# A nanobody against a DUF2750 domain-containing protein from Gammaproteobacteria

Target sequence: MSKLTSDIQANLELFVAETQQSKLVWGMRNEEGWLSCDSTEFENSEVMPFWSSKEDAQTHNVEEWSDFEVLEIPLDIFVEDWLLTLAEDGVLVGTNWNSQLEGKELEPSDLAKMYLD

Starting nanobody, numbered sequentially along its chain: QVQLQESGGGLVQAGGSLRLSCAASGRTHFLDGMGWFRQAPGKEREFVAAINIFGGSTNYADSVKGRFTISRDNAKNTVYLQMNSLKPEDTAVYYCAAWRNYSGRPRSIYWGQGTQVTVSS

The predicted pose of the binder on its target:
């Protein structure tokens, strides 16, 4: 059962806690690349969503995203490679978006800092 | 940072064959595709061949179809270009490229240093 709610700050905190426990992050991609979306909060910004559990990512594997595959990413690779790469590309990170696609959009560096303390 | 290292270029007579290699290292987990472009003196860089890393599909420029084959070593992040039935018109610097697309949108392309292929008549 999903732990995600309408409290998007709590969902972000859950993202960090669960990924630290499992050592895994979950993303989505298809043959056209990793999933990215237009930001709803920031003009001319792109966001790549991730989830801290496979089940929560899979709730979005429907309709226009039905051809995506949910894939695990080792946490150390996520923090060391992915967040740096997304920062260089100017892409924000979405964390644990709920079933209504609500959630935090962060600068990759701000998310990385949460793993330091 | 993605680093690309080409090898295999050289001088060959028309009708001959060469095999180019390109090894990718660094932050390669995001890559969606790898491929080859070429640039002859005084001409613009042109597409030669590409392979999709996720699904393995290949694509070729019309000028090389049937003569060139792109392939990938899944274990080593390495792509190869087998070039058969070479023509003087194939003479160029061949560049390995690797790229990321997010939801089909081009984001980044990385280039190797290039390797010279010279086809003598």
């Amino acid at each position: 059962m999903s732990k995600l709610t309408s409290d998007i700050q709590a969902n972000l905190e859950l993202f960090v806690a669960e990924t630290q426990q499992s050592k895994l992050v979950w993303g989505m991609r298809n043959e056209e690349g990793w999933l990215s979306c237009d930001s709803t909060e920031f003009e001319n910004s792109e966001v790549m969503p991730f989830w801290s559990s496979k089940e929560d990512a899979q709730t979005h594997n429907v309709e226009e995203w039905s051809d995506f595959e949910v894939l695990e990413i080792p946490l150390d690779i996520f923090v060391e490679d992915w967040l740096l790469t997304l920062a260089e590309d100017g892409v924000l990170v979405g964390t644990n978006w709920n079933s209504q696609l609500e959630g935090k959009e962060l600068e990759p560096s701000d998310l990385a800092k949460m793993y330091l303390d | 940072q993605v680093q690309l290292q080409e090898s295999g270029g050289g001088l060959v007579q028309a009708g001959g064959s060469l095999r180019l290699s390109c090894a990718a290292s660094g932050r390669t987990h995001f890559l969606d595709g790898m491929g080859w472009f070429r640039q002859a003196p005084g001409k613009e860089r042109e597409f030669v061949a590409a392979i999709n890393i996720f699904g393995g599909s290949t694509n070729y420029a019309d000028s090389v179809k049937g003569r060139f084959t792109i392939s990938r070593d899944n274990a080593k992040n390495t792509v190869y270009l087998q070039m058969n039935s070479l023509k003087p018109e194939d003479t160029a610097v061949y560049y390995c490229a690797a790229w990321r697309n997010y939801s089909g949108r081009p984001r980044s392309i990385y280039w190797g240093q290039g390797t010279q292929v010279t086809v003598s008549s």

All structures and changes in binding described here were computed, not measured.

## CDR3 and the target surface around Asp89

Variant 1 changed the binder's Arg27 to Gln and Tyr102 to Phe. The modelled interaction became much weaker, with no reliable pose. Arg27, in CDR1, had formed a salt bridge with target Glu88. Tyr102, in CDR3, had rested against target Met48, Leu86 and Val91 while hydrogen-bonding to Asp89. Gln lacks the charge and Phe the hydroxyl, so either loss could have mattered.

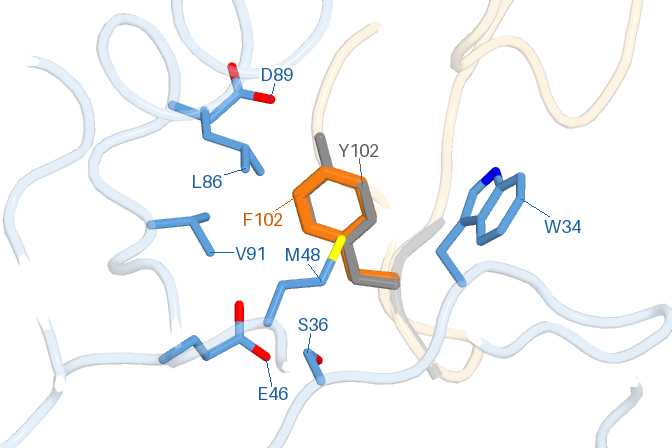
Tyr102 to Phe near target Met48, Leu86 and Asp89, with the old side chain gray, the new one orange and target residues blue. Dashes in these pictures mark polar contacts in a single prediction; some don't hold up in repeat predictions, and the text doesn't count them.

Variant 2, again from the starting design, combined Asn101 to Arg with Tyr102 to Ile. By the model, it was far less likely to bind. Asn101 had only grazed the target's Glu32 to Trp34 loop. The new contacts were uncertain, but Ile offers neither tyrosine's broad ring nor its hydrogen bond.

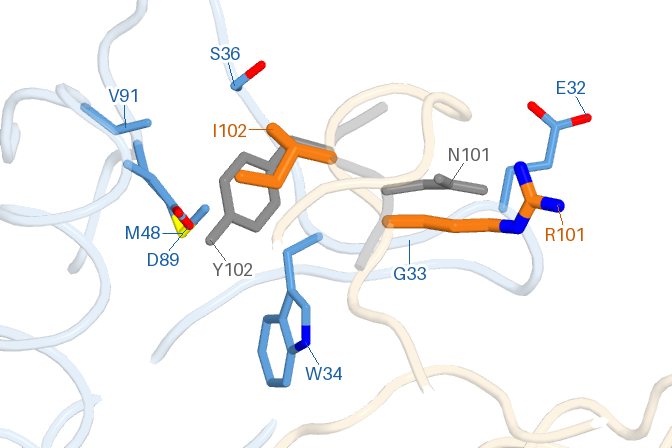
Asn101 to Arg and Tyr102 to Ile near target Trp34, Met48 and Asp89.

In variant 3, Arg100 to Lys, Tyr102 to Lys and Arg105 to Lys greatly weakened the modelled interaction, leaving no dependable structure. The arginines had paired with target Asp89 and Asp38, respectively. Lysine preserves their charge, but at position 102 it may have brought an unwelcome charge to a largely nonpolar patch.

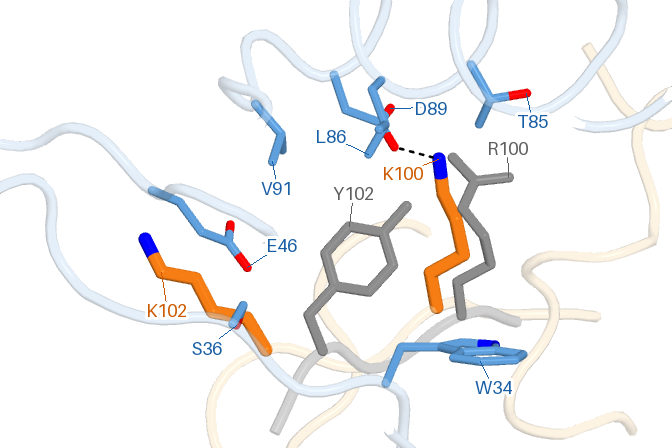
Arg100 to Lys and Tyr102 to Lys near target Thr85, Leu86 and Asp89.

## The target's helical face and Glu31 loop

Variant 4 carried Phe30 to Ile, Phe54 to Trp and Ser103 to Ala, and was less likely to bind, by the model. Phe30, in CDR1, had nestled among target Trp34, Met48, Trp82, Thr85 and Leu86. Phe54, in CDR2, had lain across target Arg29 to Glu31, and Ser103 had bonded to the target backbone at Trp34 and Ser36. Without a trustworthy pose, the cause remained open.

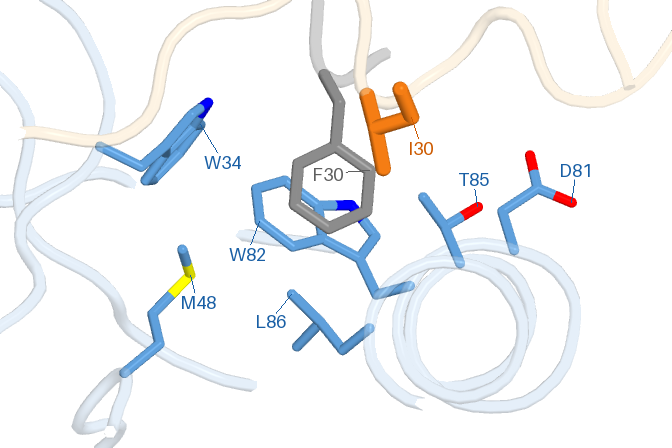
Phe30 to Ile among target Trp34, Met48, Trp82 and Leu86.

Variant 5 introduced Arg27 to Lys, Gly104 to Ala and Ser108 to Met. The modelled interaction was essentially unchanged, so the edits were not kept. Lys27 lay against target Asp81 and Leu84 but lost the Glu88 salt bridge. Ala104 bonded through its backbone to target Glu46 instead of Glu32, and Met108 stayed peripheral. New hydrogen bonds may have offset the lost charge pairs.

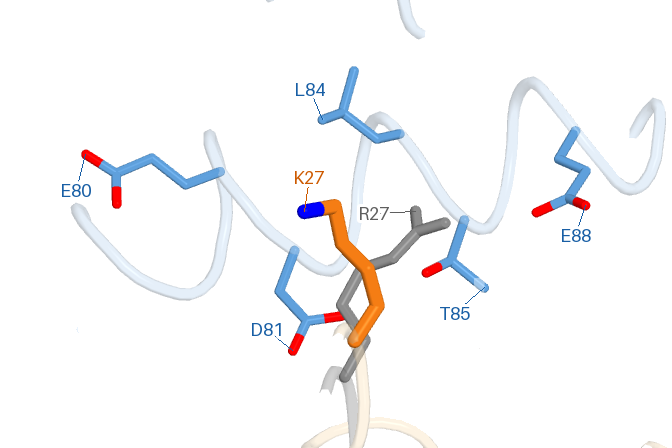
Arg27 to Lys beside target Asp81, Leu84 and Glu88.

With Asp32 to Asn, Asn52 to Lys and Ser57 to Tyr, variant 6 was about as likely to bind as the running best, by the model, and did not replace it. Binder position 32 traded its salt bridge with target Arg29 for a hydrogen bond to Gly33's backbone. Lys52 paired with target Glu32, and Tyr57 leaned on Glu31. One charge pair apparently made up for another.

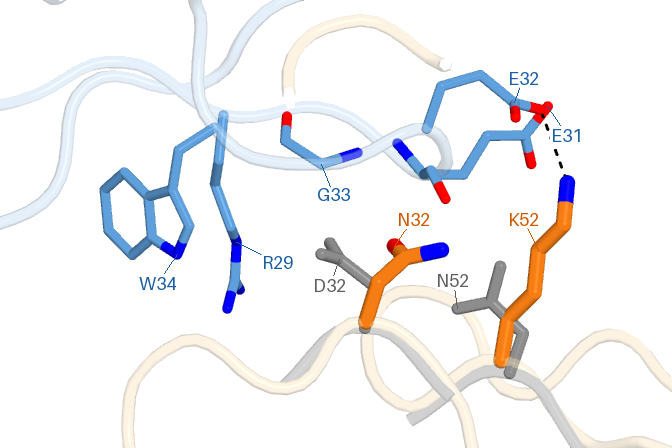
Asp32 to Asn and Asn52 to Lys near target Arg29, Glu31 and Glu32.

Variant 7 made the edits Arg27 to Leu, Phe30 to Lys and Phe54 to Tyr. The modelled interaction weakened, and the pose was uncertain. Leu27 could not pair with target Glu88, while Lys30 would have carried a charge into the hydrophobic pocket around target Trp82, a plausible penalty.

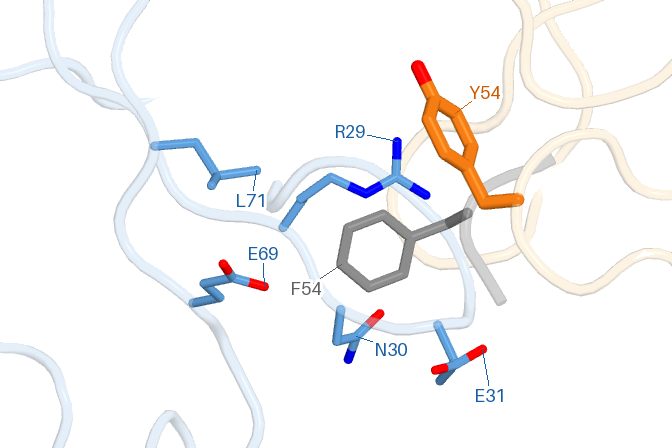
Phe54 to Tyr beside target Arg29, Glu31 and Leu71.

Variant 8 paired Asn52 to Lys with Phe54 to Ala. The modelled interaction held steady, and the starting design remained the running best. Ala54 touched only target Glu31, giving up the ring's broader packing, while Lys52 again reached target Glu32. The ring thus seemed dispensable, at least alongside that salt bridge.

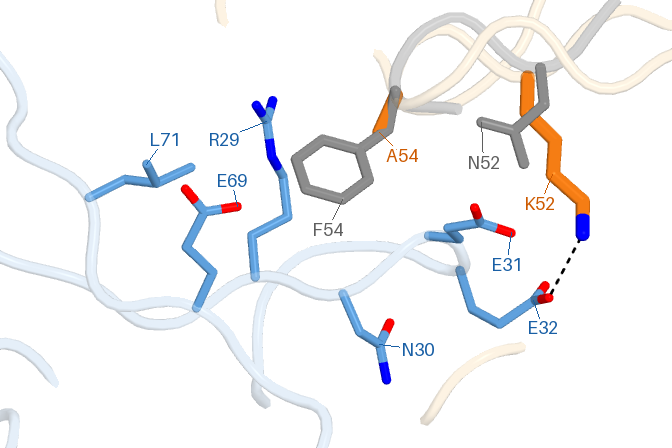
Asn52 to Lys and Phe54 to Ala near target Arg29, Glu31 and Glu32.

## The contact residues of CDR2 and CDR3

Variant 9, with Phe54 to Trp, Tyr102 to His and Arg107 to Asn, was much less likely to bind, by the model, and could not be placed reliably. Asn107 lacked the charge that had paired Arg107 with target Glu46. The smaller, more polar His102 probably covered target Met48 and Val91 less well than tyrosine.

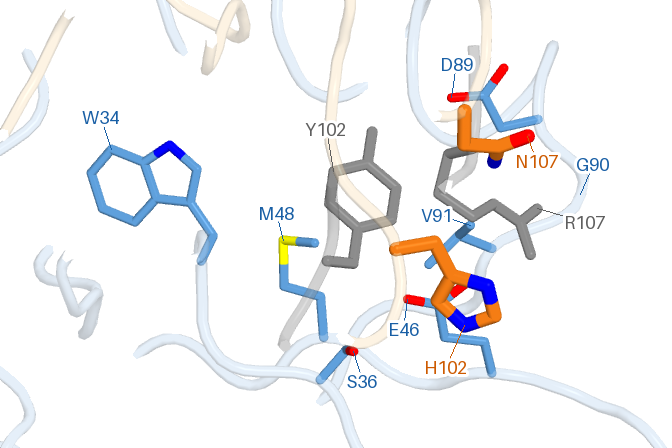
Tyr102 to His and Arg107 to Asn near target Glu46, Met48 and Asp89.

Gly55 to His and Tyr102 to Arg, in variant 10, weakened the modelled interaction. Gly55 had scarcely reached target Glu31. Arg102 could in principle pair with target Asp89, but no credible pose emerged, suggesting that charge was a poor substitute for aromatic packing.

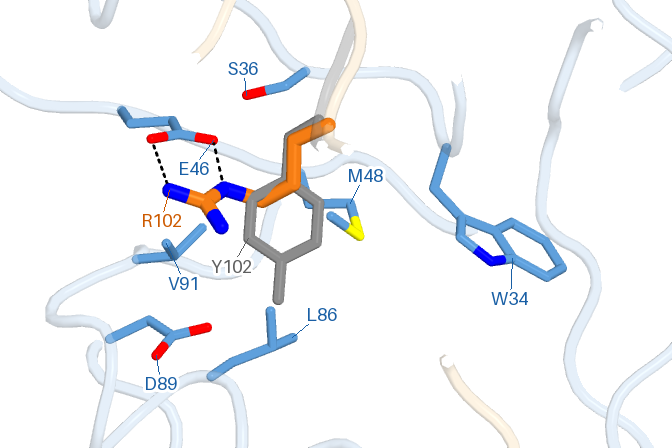
Tyr102 to Arg near target Met48, Asp89 and Val91.

Variant 11 changed Gly55 to Arg and Asn101 to Gly, and the model judged it less likely to bind. Arg55 gained salt bridges to target Glu31 and Glu69, and Gly101 a backbone hydrogen bond to target Trp34. However, binder Asn52, Gly104 and Arg105 lost bonds to the target, which may have outweighed those gains.

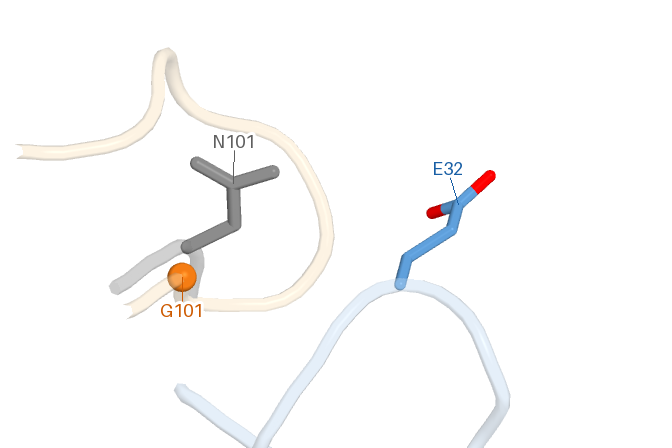
Asn101 to Gly near target Glu32.

## CDR1, CDR2 and the target surface between Arg29 and Trp82

Variant 12 combined Arg27 to Lys, Phe30 to Thr and Leu31 to Asn. The modelled interaction grew weaker, with no settled pose. Lys27 had been tolerated in variant 5, and Leu31 had only brushed target Arg29. Suspicion therefore fell on Thr30, probably too short and polar to fill the pocket.

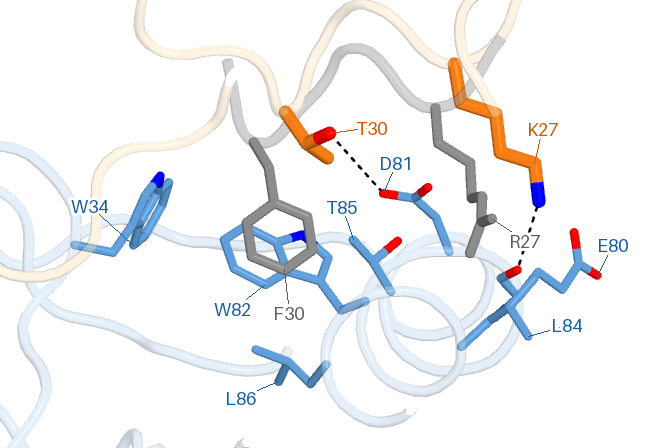
Arg27 to Lys and Phe30 to Thr near target Trp34, Asp81 and Trp82.

By the model, Phe54 to Leu, Gly55 to Thr and Arg100 to Val made variant 13 less likely to bind. Its contacts were unresolved, but Val100 could not keep arginine's salt bridge to target Asp89. The CDR2 edits beside target Glu31 may also have contributed.

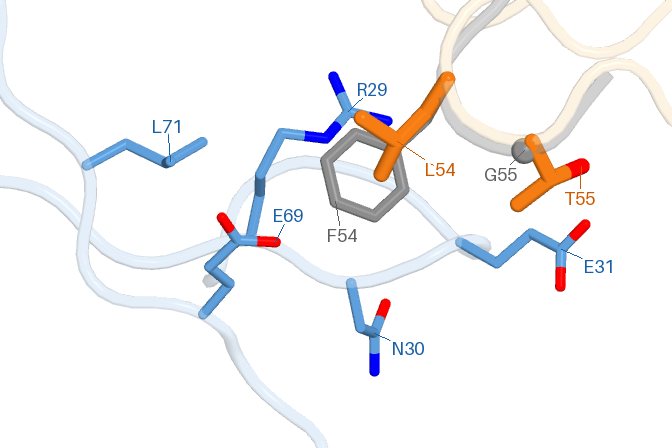
Phe54 to Leu and Gly55 to Thr, laid onto the earlier design's pose, near target Arg29, Glu31 and Leu71.

Variant 14 brought Phe30 to Tyr together with Tyr102 to Val. The modelled interaction weakened sharply, and no convincing complex formed. Both original rings had packed against target Met48 and Leu86. Tyr30 may have buried a hydroxyl there, while Val102 offered less surface and no hydrogen bond to target Asp89.

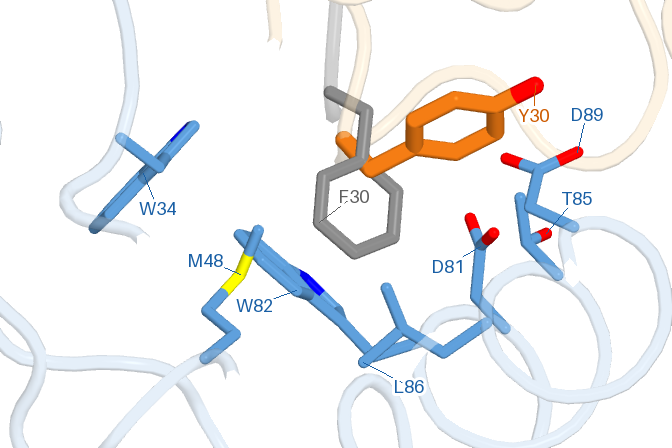
Phe30 to Tyr among target Trp34, Met48, Trp82 and Leu86.

Variant 15, carrying Asn52 to Arg and Phe54 to Glu, was less likely to bind, by the model. Its pose was unclear. Since Lys52 and Ala54 had been tolerated together, one possible cause was repulsion between the new Glu54 and target Glu31 and Glu69.

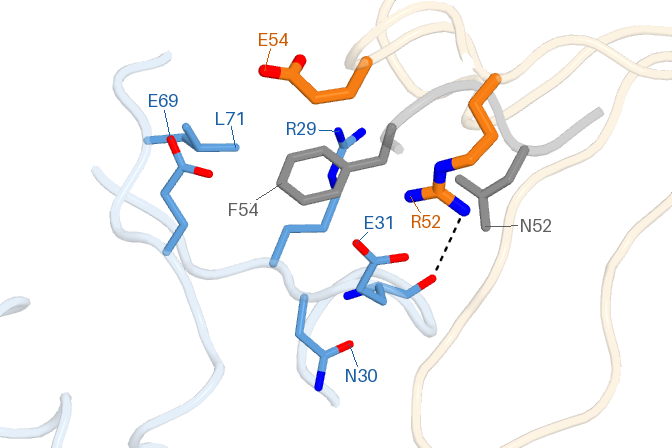
Asn52 to Arg and Phe54 to Glu near target Arg29, Glu31 and Glu69.

Variant 16 changed Phe30 to Met and Gly55 to Ser. The modelled interaction became much stronger, making this the running best. Met30 kept the same pocket neighbours, and the backbones of binder Thr28 and His29 gained hydrogen bonds to target Asp81. Perhaps the flexible, unbranched, nonpolar side chain let CDR1 settle better. Ser55 hydrogen-bonded to target Glu31, although Phe54 lost some packing. Neither edit was tested alone.

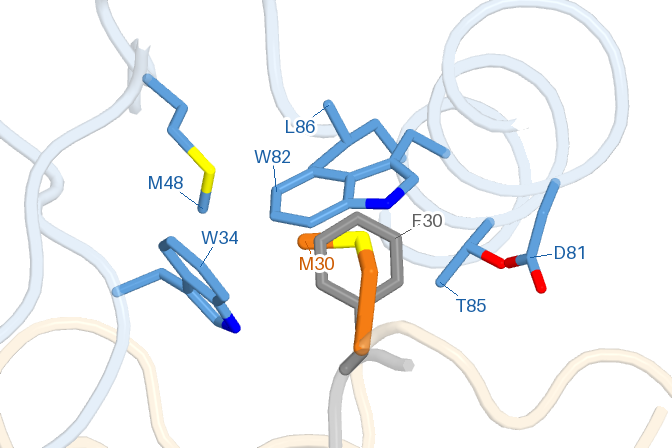
Phe30 to Met among target Trp34, Met48, Trp82 and Leu86.

## The backbone pairing at Trp34 and the acidic rim

Variant 17 added Ser57 to Lys, Ser103 to Gly and Arg107 to Leu to variant 16. The modelled interaction weakened, and these edits were dropped. Lys57 turned a hydrogen bond with target Glu31 into a salt bridge, but Leu107 lost target Glu46. Binder residues 101, 103 and 104 also lost their backbone pairing with target Trp34 and Glu32, suggesting that CDR3 had loosened.

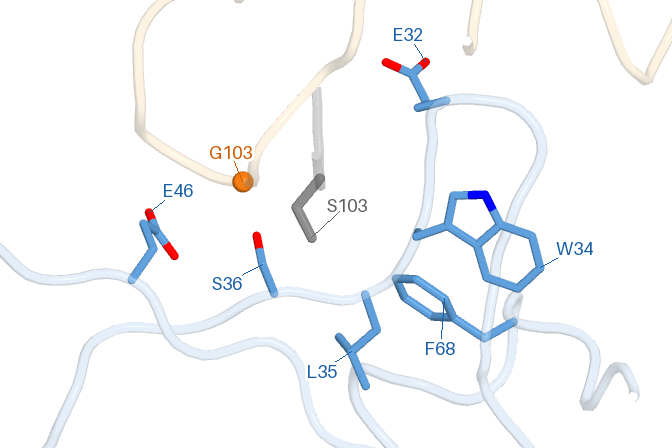
Ser103 to Gly near target Glu32, Trp34 and Ser36.

Variant 18, also built on variant 16, carried His29 to Ser, Ser103 to Gly and Ser108 to Lys. It was more likely to bind, by the model, and became the running best. Ser29 gave up histidine's packing on target Ile77, kept the backbone bond to Asp81 and hydrogen-bonded to Trp82. Lys108 reached target Glu88 with a new salt bridge. Gly103 lost the bond to target Ser36 but this time stayed paired with Trp34, so glycine alone had probably not disrupted that pairing in variant 17.

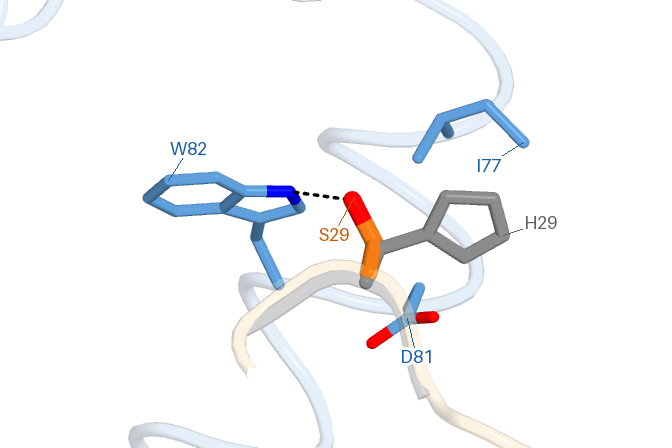
His29 to Ser beside target Ile77, Asp81 and Trp82.

## The whole interface

Variant 18 was the best design overall and, by the model, far more likely to bind than the start. Its confidently predicted interface included the new Ser29, Met30, Ser55, Gly103 and Lys108.

Final sequence: QVQLQESGGGLVQAGGSLRLSCAASGRTSMLDGMGWFRQAPGKEREFVAAINIFSGSTNYADSVKGRFTISRDNAKNTVYLQMNSLKPEDTAVYYCAAWRNYGGRPRKIYWGQGTQVTVSS

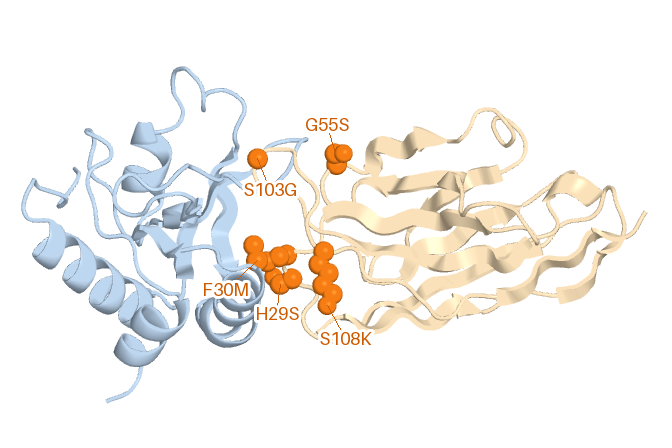
The final complex, with the target pale blue, the binder pale orange and side chains that differ from the start as orange spheres.

The predictions favored a nonpolar core made by binder positions 30 and 102. Met30 suited the pocket of target Trp34, Met48, Trp82 and Leu86, while Tyr102 combined ring packing with a hydrogen bond to target Asp89. Every variant that replaced Tyr102 had a weaker modelled interaction, though each carried other edits too.

Around that core, the predictions favored backbone pairing of CDR3 with target Glu32 and Trp34, and small hydrogen-bonding side chains at binder positions 29 and 55, facing target Trp82 and Glu31. Positive residues at binder positions 27, 100, 105, 107 and 108 matched the target's acidic Glu46, Glu88 and Asp89. The changes to avoid, on these predictions, were replacing Tyr102, putting polar or β-branched residues at position 30, placing an acid at position 54, and adding salt bridges at the expense of CDR3's backbone hydrogen bonds.